Tuning an antibody Fv against the RNA polymerase omega subunit

The target is the bacterial DNA-directed RNA polymerase subunit omega: MARVTVEDCLDNVDNRFQLVMVATQRSRQLARGSRDAQLPWENDKPTVMALREIAAGLVDRSILNEAVEPPAAKPRPEREFND

The starting Fv, with each chain numbered sequentially: VH: QVQLTESGPGLVAPSQSLSITCTVSGFSLTDDTVHWVRQPPGKGLEWLVVIGVAGRETYNSALKSRLSISKDNSKSQVFLKMNSLQTDDTAMYYCARSFEFDYWGQGTTLTVSS VL: DIELTQSPATLSVTPGDSVSLSCRASQSINTNLHWYQQKSHESPRLLIKYASELESGIPSRFSGSGSGTDFTLSINSVETEDFGMYFCQQSKKKPFTFGGGTKLEIK

In silico complex, binder last:
């Protein structure tokens, strides 16, 4: 079991401002269920899971450019993970 | 206005050490990362090392045994040392900010020659 | 290490032409890909960050696209000031790496 540190996250995002933006967006994705977690849940809140994923290098700034949940008439992008 | 400026010795003999300084202004070293990147004459770019906002250092493993980075936040300076210089270390040395290198210094030339 | 392969090595064009430059990564880097221009005796200059984000102050004739392993820098209507070297760089995983460059030369 490894503890997540801010410094571990900052290896994978530019700065603390970017970390907050990425972690917030990821936590929202996880809480809404619109995206799957890429690590096993360990009784984590969505915010803690987001930080674990960032520290592991599985989630980075690129999620800020992901499409929001599309209107019902449009197809979703194909997922590469957690199928 | 963000600026980075490198200063170094210019000419160094083989087996000696390089010390170069990046002086920054317009941002704090506690807010953004600073990287060292080099470019041999007429060739491409090689990433050397980063010092993070909290001071964590990550080196290009190909050069790790010869490199050391540090910074002084209060002086807005980042320091690069490289030991055991050889002629193929001749290059332009740049410091640059952030992961996407949004600002670069003008570079300082290092020539390693007898 | 993640290798970036740029093609073509050299591209000769007439001002007004539109061109595309390719950068391919040896493994997925999501959108952690940045494009730089370097003119003779100058530092690199950031053009596009995170694959498609135009950097402030860069002309809108420059654009970027791609994700994963295949990336493209496009220049609509090349101008004489666009002559120089173009490099891609990945920031997904340390060590950060650069492509070998594409030389854009004006006929």
């Amino acid at each position: 079991m490894a503890r997540v540190t801010v410094e571990d996250c900052l290896d994978n995002v530019d700065n603390r401002f970017q970390l907050v933006m990425v972690a917030t967006q990821r936590s929202r994705q996880l809480a809404r269920g619109s995206r799957d977690a890429q690590l096993p849940w360990e009784n984590d809140k969505p915010t803690v899971m987001a930080l674990r994923e960032i520290a592991a290098g599985l989630v980075d700034r690129s999620i800020l450019n992901e499409a929001v949940e599309p209107p019902a008439a449009k197809p979703r992008p194909e997922r590469e993970f957690n199928d | 206005q963000v600026q980075l400026t490198e200063s170094g010795p210019g000419l160094v003999a083989p087996s000696q050490s390089l010390s170069i300084t990046c002086t920054v202004s317009g941002f704090s070293l506690t807010d953004d990362t600073v990287h060292w990147v080099r470019q041999p004459p007429g060739k491409g770019l090689e990433w050397l090392v980063v010092i993070g906002v909290a001071g964590r250092e990550t080196y290009n493993s190909a050069l790790k045994s010869r490199l050391s980075i540090s910074k002084d936040n209060s002086k807005s300076q980042v320091f690069l040392k490289m030991n055991s210089l050889q002629t193929d270390d001749t290059a332009m040395y740049y410091c640059a900010r952030s992961f996407e290198f949004d600002y670069w210094g003008q570079g300082t030339t290092l020539t390693v020659s007898s | 290490d993640i290798e970036l392969t740029q093609s073509p090595a050299t591209l000769s064009v007439t001002p007004g032409d539109s061109v595309s430059l390719s950068c391919r990564a040896s493994q997925s880097i999501n959108t952690n890909l940045h494009w730089y221009q370097q003119k003779s005796h100058e530092s690199p200059r950031l053009l596009i960050k995170y694959a498609s984000e135009l950097e402030s102050g860069i002309p809108s004739r420059f654009s970027g696209s791609g994700s994963g392993t295949d990336f493209t820098l496009s220049i609509n209507s090349v101008e004489t000031e666009d002559f120089g070297m173009y490099f891609c760089q990945q920031s997904k995983k340390k060590p950060f790496t650069f492509g070998g460059g594409t030389k854009l030369e004006i006929k």

All structures and outcomes described here are computed predictions, and none has been checked by experiment.

1. The first candidate carries heavy-chain E100Y, in CDR-H3, where the glutamate sits near the like charge of target D14. Modelled with the target, the variant is seemingly a far weaker binder, and the starting design stays. No reliable binding arrangement emerges. Removing a repulsion ought to help, so the likely trouble is that the tyrosine ring is too bulky here.

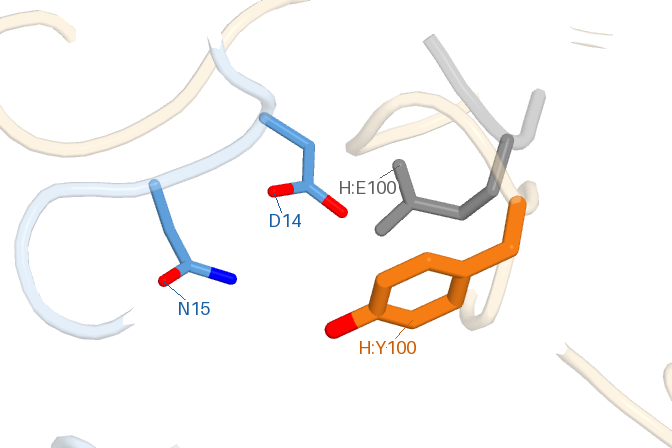
Heavy-chain E100Y beside target D14 and N15, with the old side chain in gray, the new one in orange and target residues in blue. Each close-up shows one of several predicted models, with close polar atoms joined by dashes; the description keeps to bonds found in a majority of the models.

2. Heavy-chain D32N neutralizes a CDR-H1 aspartate that only grazes target N15. Assuming the binder acquires this mutation, the complex is expected to be about as stable as before, so it is not kept. The asparagine also grazes target N15. Heavy-chain T33 and S98 gain hydrogen bonds to target D14, while heavy-chain F99 loses contact with target D11, and these shifts may cancel.

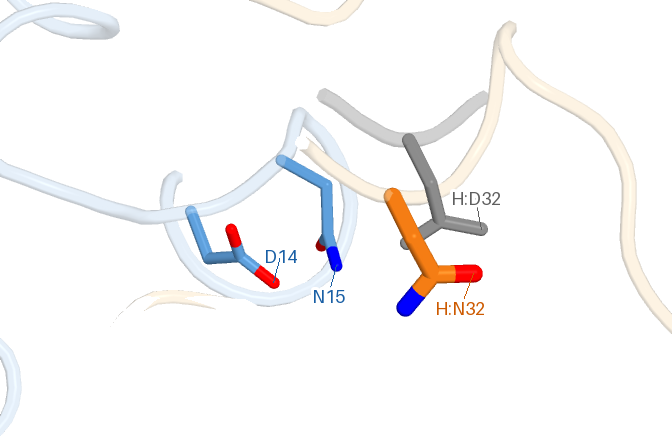
Heavy-chain D32N near target D14 and N15.

3. Light-chain K94R replaces a CDR-L3 lysine that hydrogen-bonds to the backbone of target D11. Following this mutation, the predicted complex is less stable, and the lysine stays. Arginine keeps the bond and rests against target D11, but heavy-chain F99 loses its contact there, and light-chain N30 loses its hydrogen bond to target D60. The larger group may unsettle the interface even though the charge is conserved.

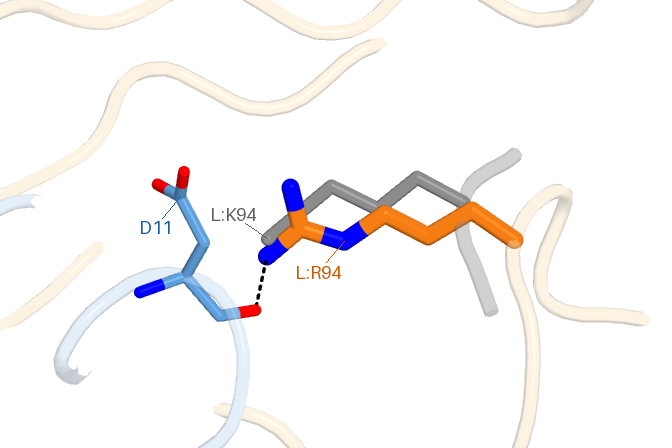
Light-chain K94R next to target D11.

4. This candidate combines heavy-chain A54L/E100A with light-chain K92R. Heavy-chain A54, in CDR-H2, just reaches target E7 and R16, and heavy-chain E100 lies near target D14. Light-chain K92 bonds to the backbone of target G57 and forms a salt bridge with target D60. If you make these mutations, predicted binding goes up, and this becomes the best design so far. Leucine lies against target E7 and L10, alanine makes no lasting contact, and arginine keeps the bond to target G57. Better nonpolar contact and relief of charge repulsion are plausible reasons, but their shares cannot be separated.

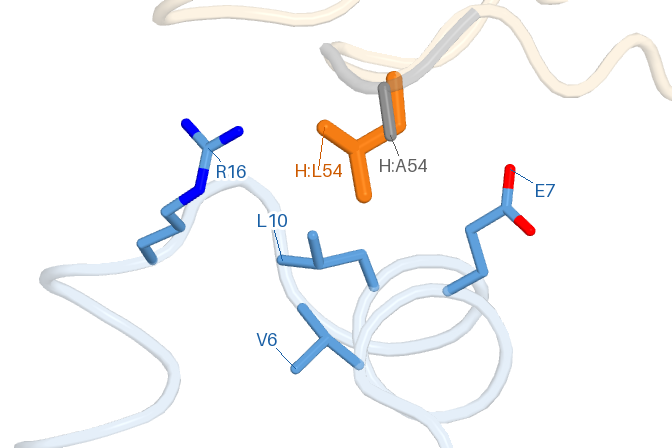
Heavy-chain A54L among target V6, E7, L10 and R16.

5. Next comes heavy-chain D31F/G52N/L54P/S98F. Beforehand, the aspartate brushes target D14 and N15, the glycine has no steady partner, the leucine rests on target E7 and L10, and the serine skims target D14. The variant gains predicted affinity, and all four mutations are carried forward. Heavy-chain N52 hydrogen-bonds to target D11, heavy-chain P54 and F98 rest on target L10 and D14 respectively, and heavy-chain F31 makes only glancing contact. A backbone hydrogen bond forms between heavy-chain T33 and target D14, while that between heavy-chain T30 and target R16 disappears. The new bonds may help, though no single mutation can take the credit.

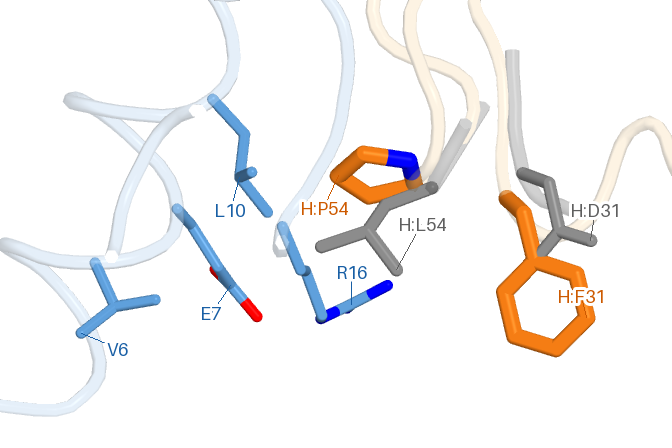
Heavy-chain D31F/L54P with target V6, E7, L10 and R16.

6. Heavy-chain F31I replaces a ring that lightly touches target D14, N15 and R16. Modelled in the complex, this variant seems to bind about as well as the best design so far, which stays. Isoleucine settles against target F17, but heavy-chain T33 loses its backbone bond to target D14. The position appears to accept either hydrophobic shape.

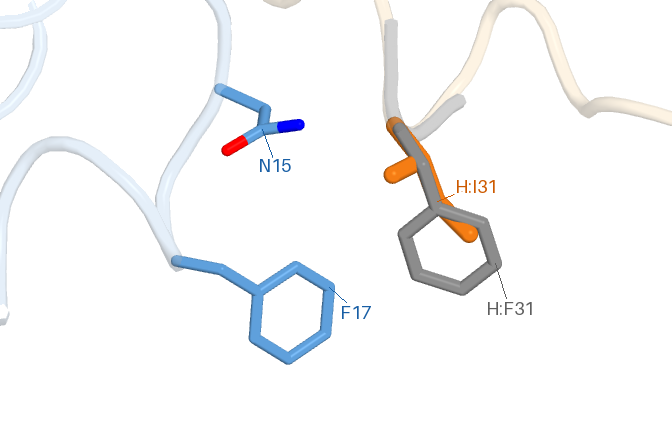
Heavy-chain F31I beside target N15 and F17.

7. Here heavy-chain F31D/F98S joins light-chain T31S/R92K. Heavy-chain F31 brushes target D14 to R16, and heavy-chain F98 leans on target D14. Light-chain T31 bonds to target N65, and light-chain R92 by now engages both target G57 and D60. Assuming the binder acquires these mutations, predicted stability will be about the same, and none is kept. The aspartate makes a backbone hydrogen bond with target N15, the serines graze target D14 and S62, and the lysine retains the salt bridge to target D60. Gains and losses may offset each other.

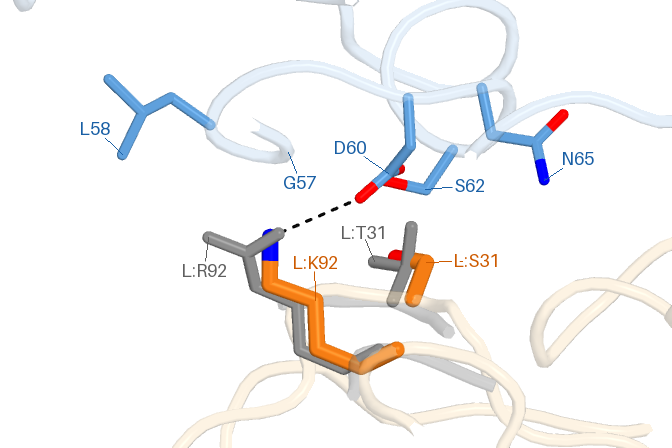
Light-chain T31S/R92K with target G57, D60, S62 and N65.

8. Heavy-chain D32V removes an aspartate that, in the best design so far, hydrogen-bonds to target N15. Following this mutation, the modelled complex is about equally stable, and the aspartate stays. Valine finds no steady partner, while heavy-chain R56 gains a bond to the backbone of target E7. Together with candidate 2, this suggests that the aspartate contributes little on balance.

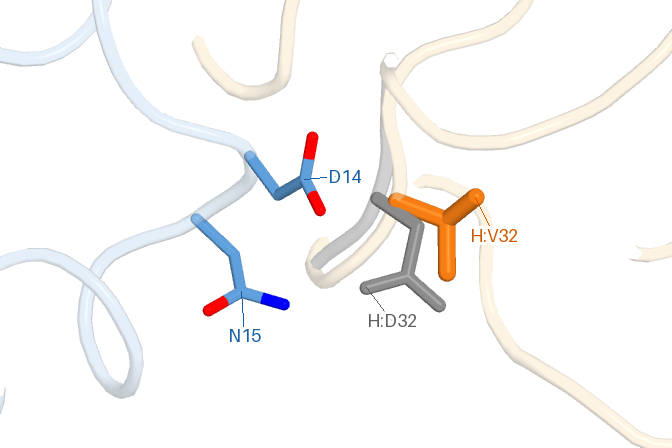
Heavy-chain D32V near target D14 and N15.

9. This candidate pairs heavy-chain F31Y/F98L with light-chain K49G. Heavy-chain F31 skims target D14 to R16, heavy-chain F98 rests on target D14, and light-chain K49, in the framework, sits near the like charge of target R61. If you make these mutations, computed binding goes down, so they are dropped. Tyrosine touches the target only lightly, leucine still meets target D14, and glycine has no steady contact. These contacts do not explain the loss, though a framework glycine might loosen the neighboring loop.

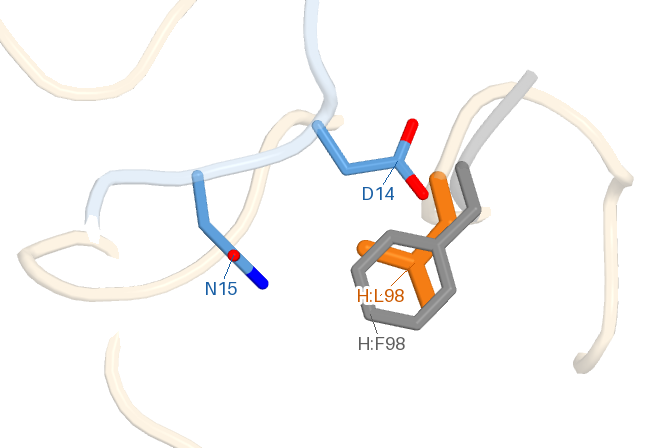
Heavy-chain F98L beside target D14 and N15.

10. Heavy-chain P54W replaces the proline lying against target L10. The variant loses a great deal of predicted affinity, and proline stays. Tryptophan reaches target V6, E7 and L10, so broader contact need not mean a better design. Since leucine and proline both appear in improved candidates, the large ring may be more than this loop comfortably accommodates.

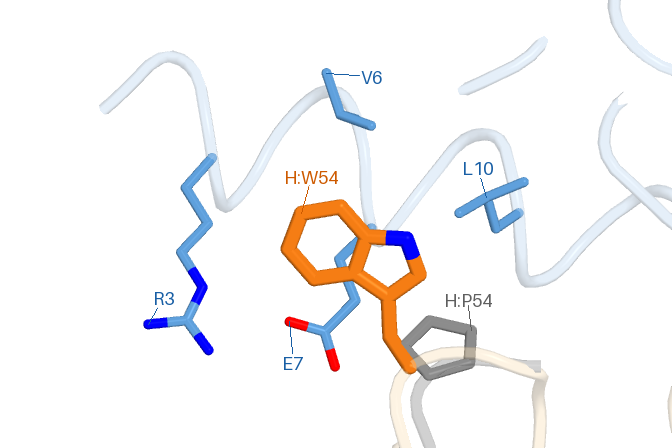
Heavy-chain P54W among target R3, V6, E7 and L10.

11. Heavy-chain F99N comes with light-chain T31S/N32H. The phenylalanine lies against target N12 and V13 and makes a backbone bond with target D14. Light-chain T31 bonds to target N65, and light-chain N32 to target D60 and S62. Modelled with the target, the variant is seemingly a much weaker binder and is set aside. It has no dependable placement. Losing the aromatic contact or the light-chain hydrogen bonds could each be responsible.

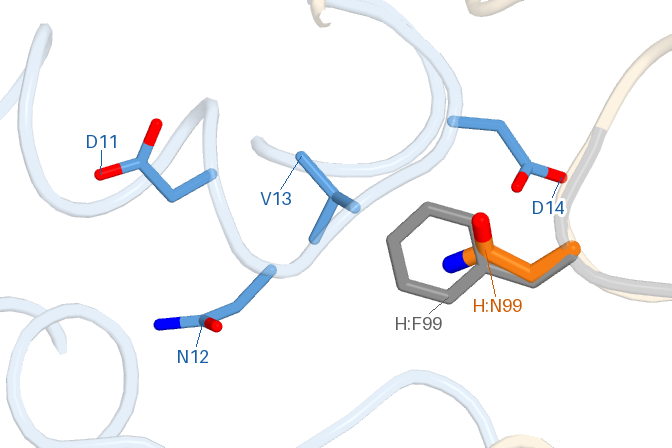
Heavy-chain F99N, laid onto the earlier design's pose, with target D11, N12, V13 and D14.

12. Consider heavy-chain T33Q/N52K with light-chain N32H/R92I. Heavy-chain T33 and N52 bond to target D14 and D11 respectively, light-chain N32 to target D60 and S62, and light-chain R92 to target G57 and D60. Assuming the binder acquires this set, the complex is expected to be far less stable, and the set is discarded. The model is too uncertain to show new contacts. Disturbing polar partners on both chains at once is a likely cause.

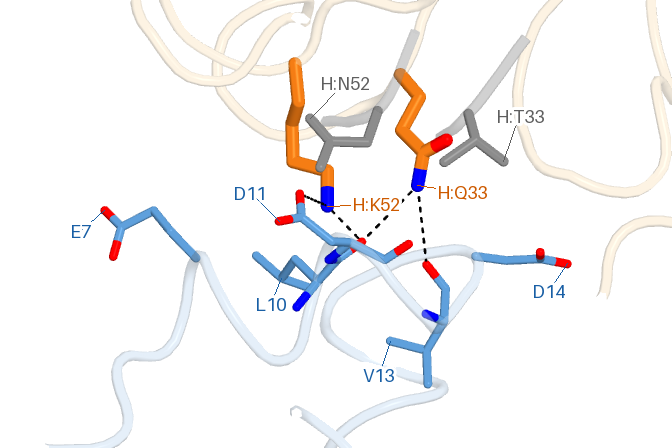
Heavy-chain T33Q/N52K with target E7, L10, D11, V13 and D14.

13. In light-chain N30I/Y50W/R92N, the original asparagine grazes target S62, the tyrosine rests on target R61 and makes a backbone bond with target N65, and the arginine holds target G57 and D60. Following these mutations, the predicted complex is far less stable, and none is retained. No trustworthy arrangement appears. The missing positive charge near target D60, or a bulkier ring at target R61, may be to blame.

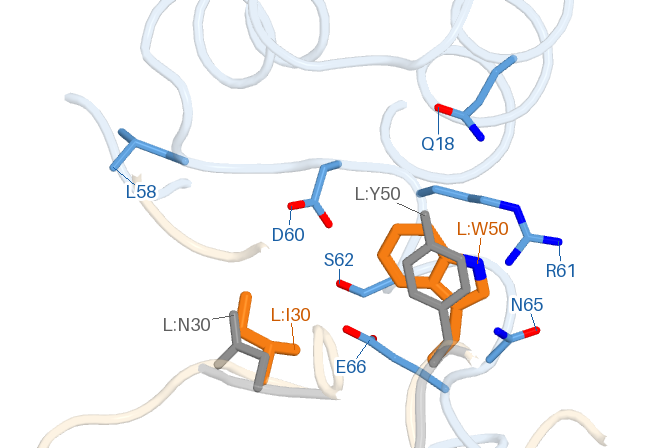
Light-chain N30I/Y50W near target D60, R61, S62 and N65.

14. Heavy-chain D32Y/N52W/R56T is combined with light-chain R92K. Heavy-chain D32 and N52 bond to target N15 and D11 respectively, heavy-chain R56 forms salt bridges with target D8 and D11, and light-chain R92 engages target G57 and D60. If you make these mutations, predicted binding drops sharply, and the best design so far stands. The variant cannot be placed reliably. Lysine is tolerated at light-chain position 92 in earlier designs, so suspicion falls on the lost heavy-chain charge and the added rings.

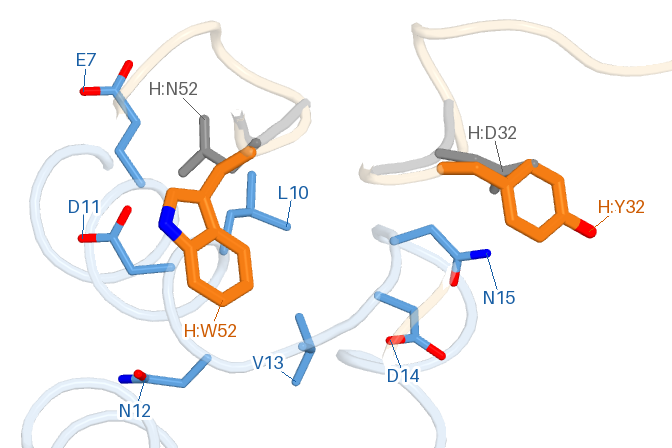
Heavy-chain D32Y/N52W, laid onto the earlier design's pose, with target L10, D11, D14 and N15.

15. Heavy-chain F98S exchanges the ring resting on target D14 for the original serine. The variant gains predicted affinity and is kept. Serine scarcely reaches target D14 and heavy-chain T33 loses its backbone bond there, but heavy-chain F31 now settles against target N15 and F17. The smaller residue may let CDR-H1 seat differently. That would fit candidate 7, which also has this serine but lacks heavy-chain F31 and shows no gain. A mutation acquired within a successful group can thus be worth undoing.

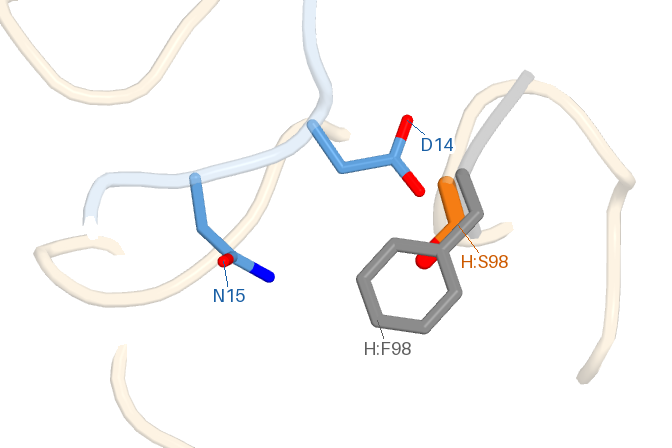
Heavy-chain F98S beside target D14 and N15.

Candidate 15 is the best overall, with a confidently modelled interface and far better predicted binding than the start. It carries heavy-chain D31F/G52N/A54P/E100A and light-chain K92R: VH: QVQLTESGPGLVAPSQSLSITCTVSGFSLTFDTVHWVRQPPGKGLEWLVVINVPGRETYNSALKSRLSISKDNSKSQVFLKMNSLQTDDTAMYYCARSFAFDYWGQGTTLTVSS VL: DIELTQSPATLSVTPGDSVSLSCRASQSINTNLHWYQQKSHESPRLLIKYASELESGIPSRFSGSGSGTDFTLSINSVETEDFGMYFCQQSRKKPFTFGGGTKLEIK

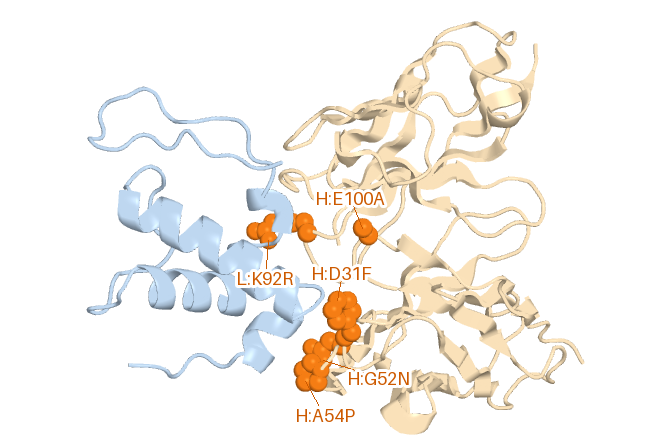
The final complex, with the target in pale blue, the binder in pale orange and side chains that differ from the start as orange spheres.

The predictions favor positive and polar partners for the target's acidic residues: heavy-chain R56 at target D8 and D11, heavy-chain N52 at target D11, and light-chain N32 and R92 at target D60. Lysine is preferred to arginine at light-chain position 94. They also favor aromatic contact from heavy-chain F99 along target N12 to D14, from heavy-chain F31 at target N15 and F17, and from light-chain Y50 at target R61, which also pairs with light-chain E53. Much of this evidence comes from grouped mutations or contacts alone, so individual contributions remain uncertain.

On the heavy chain, the favored design keeps a compact proline at position 54, against target L10, and small uncharged residues at 98 and 100, near target D14. The predictions argue against large rings at those three positions, and against stripping away the charged and hydrogen-bonding partners of target D11 and D60.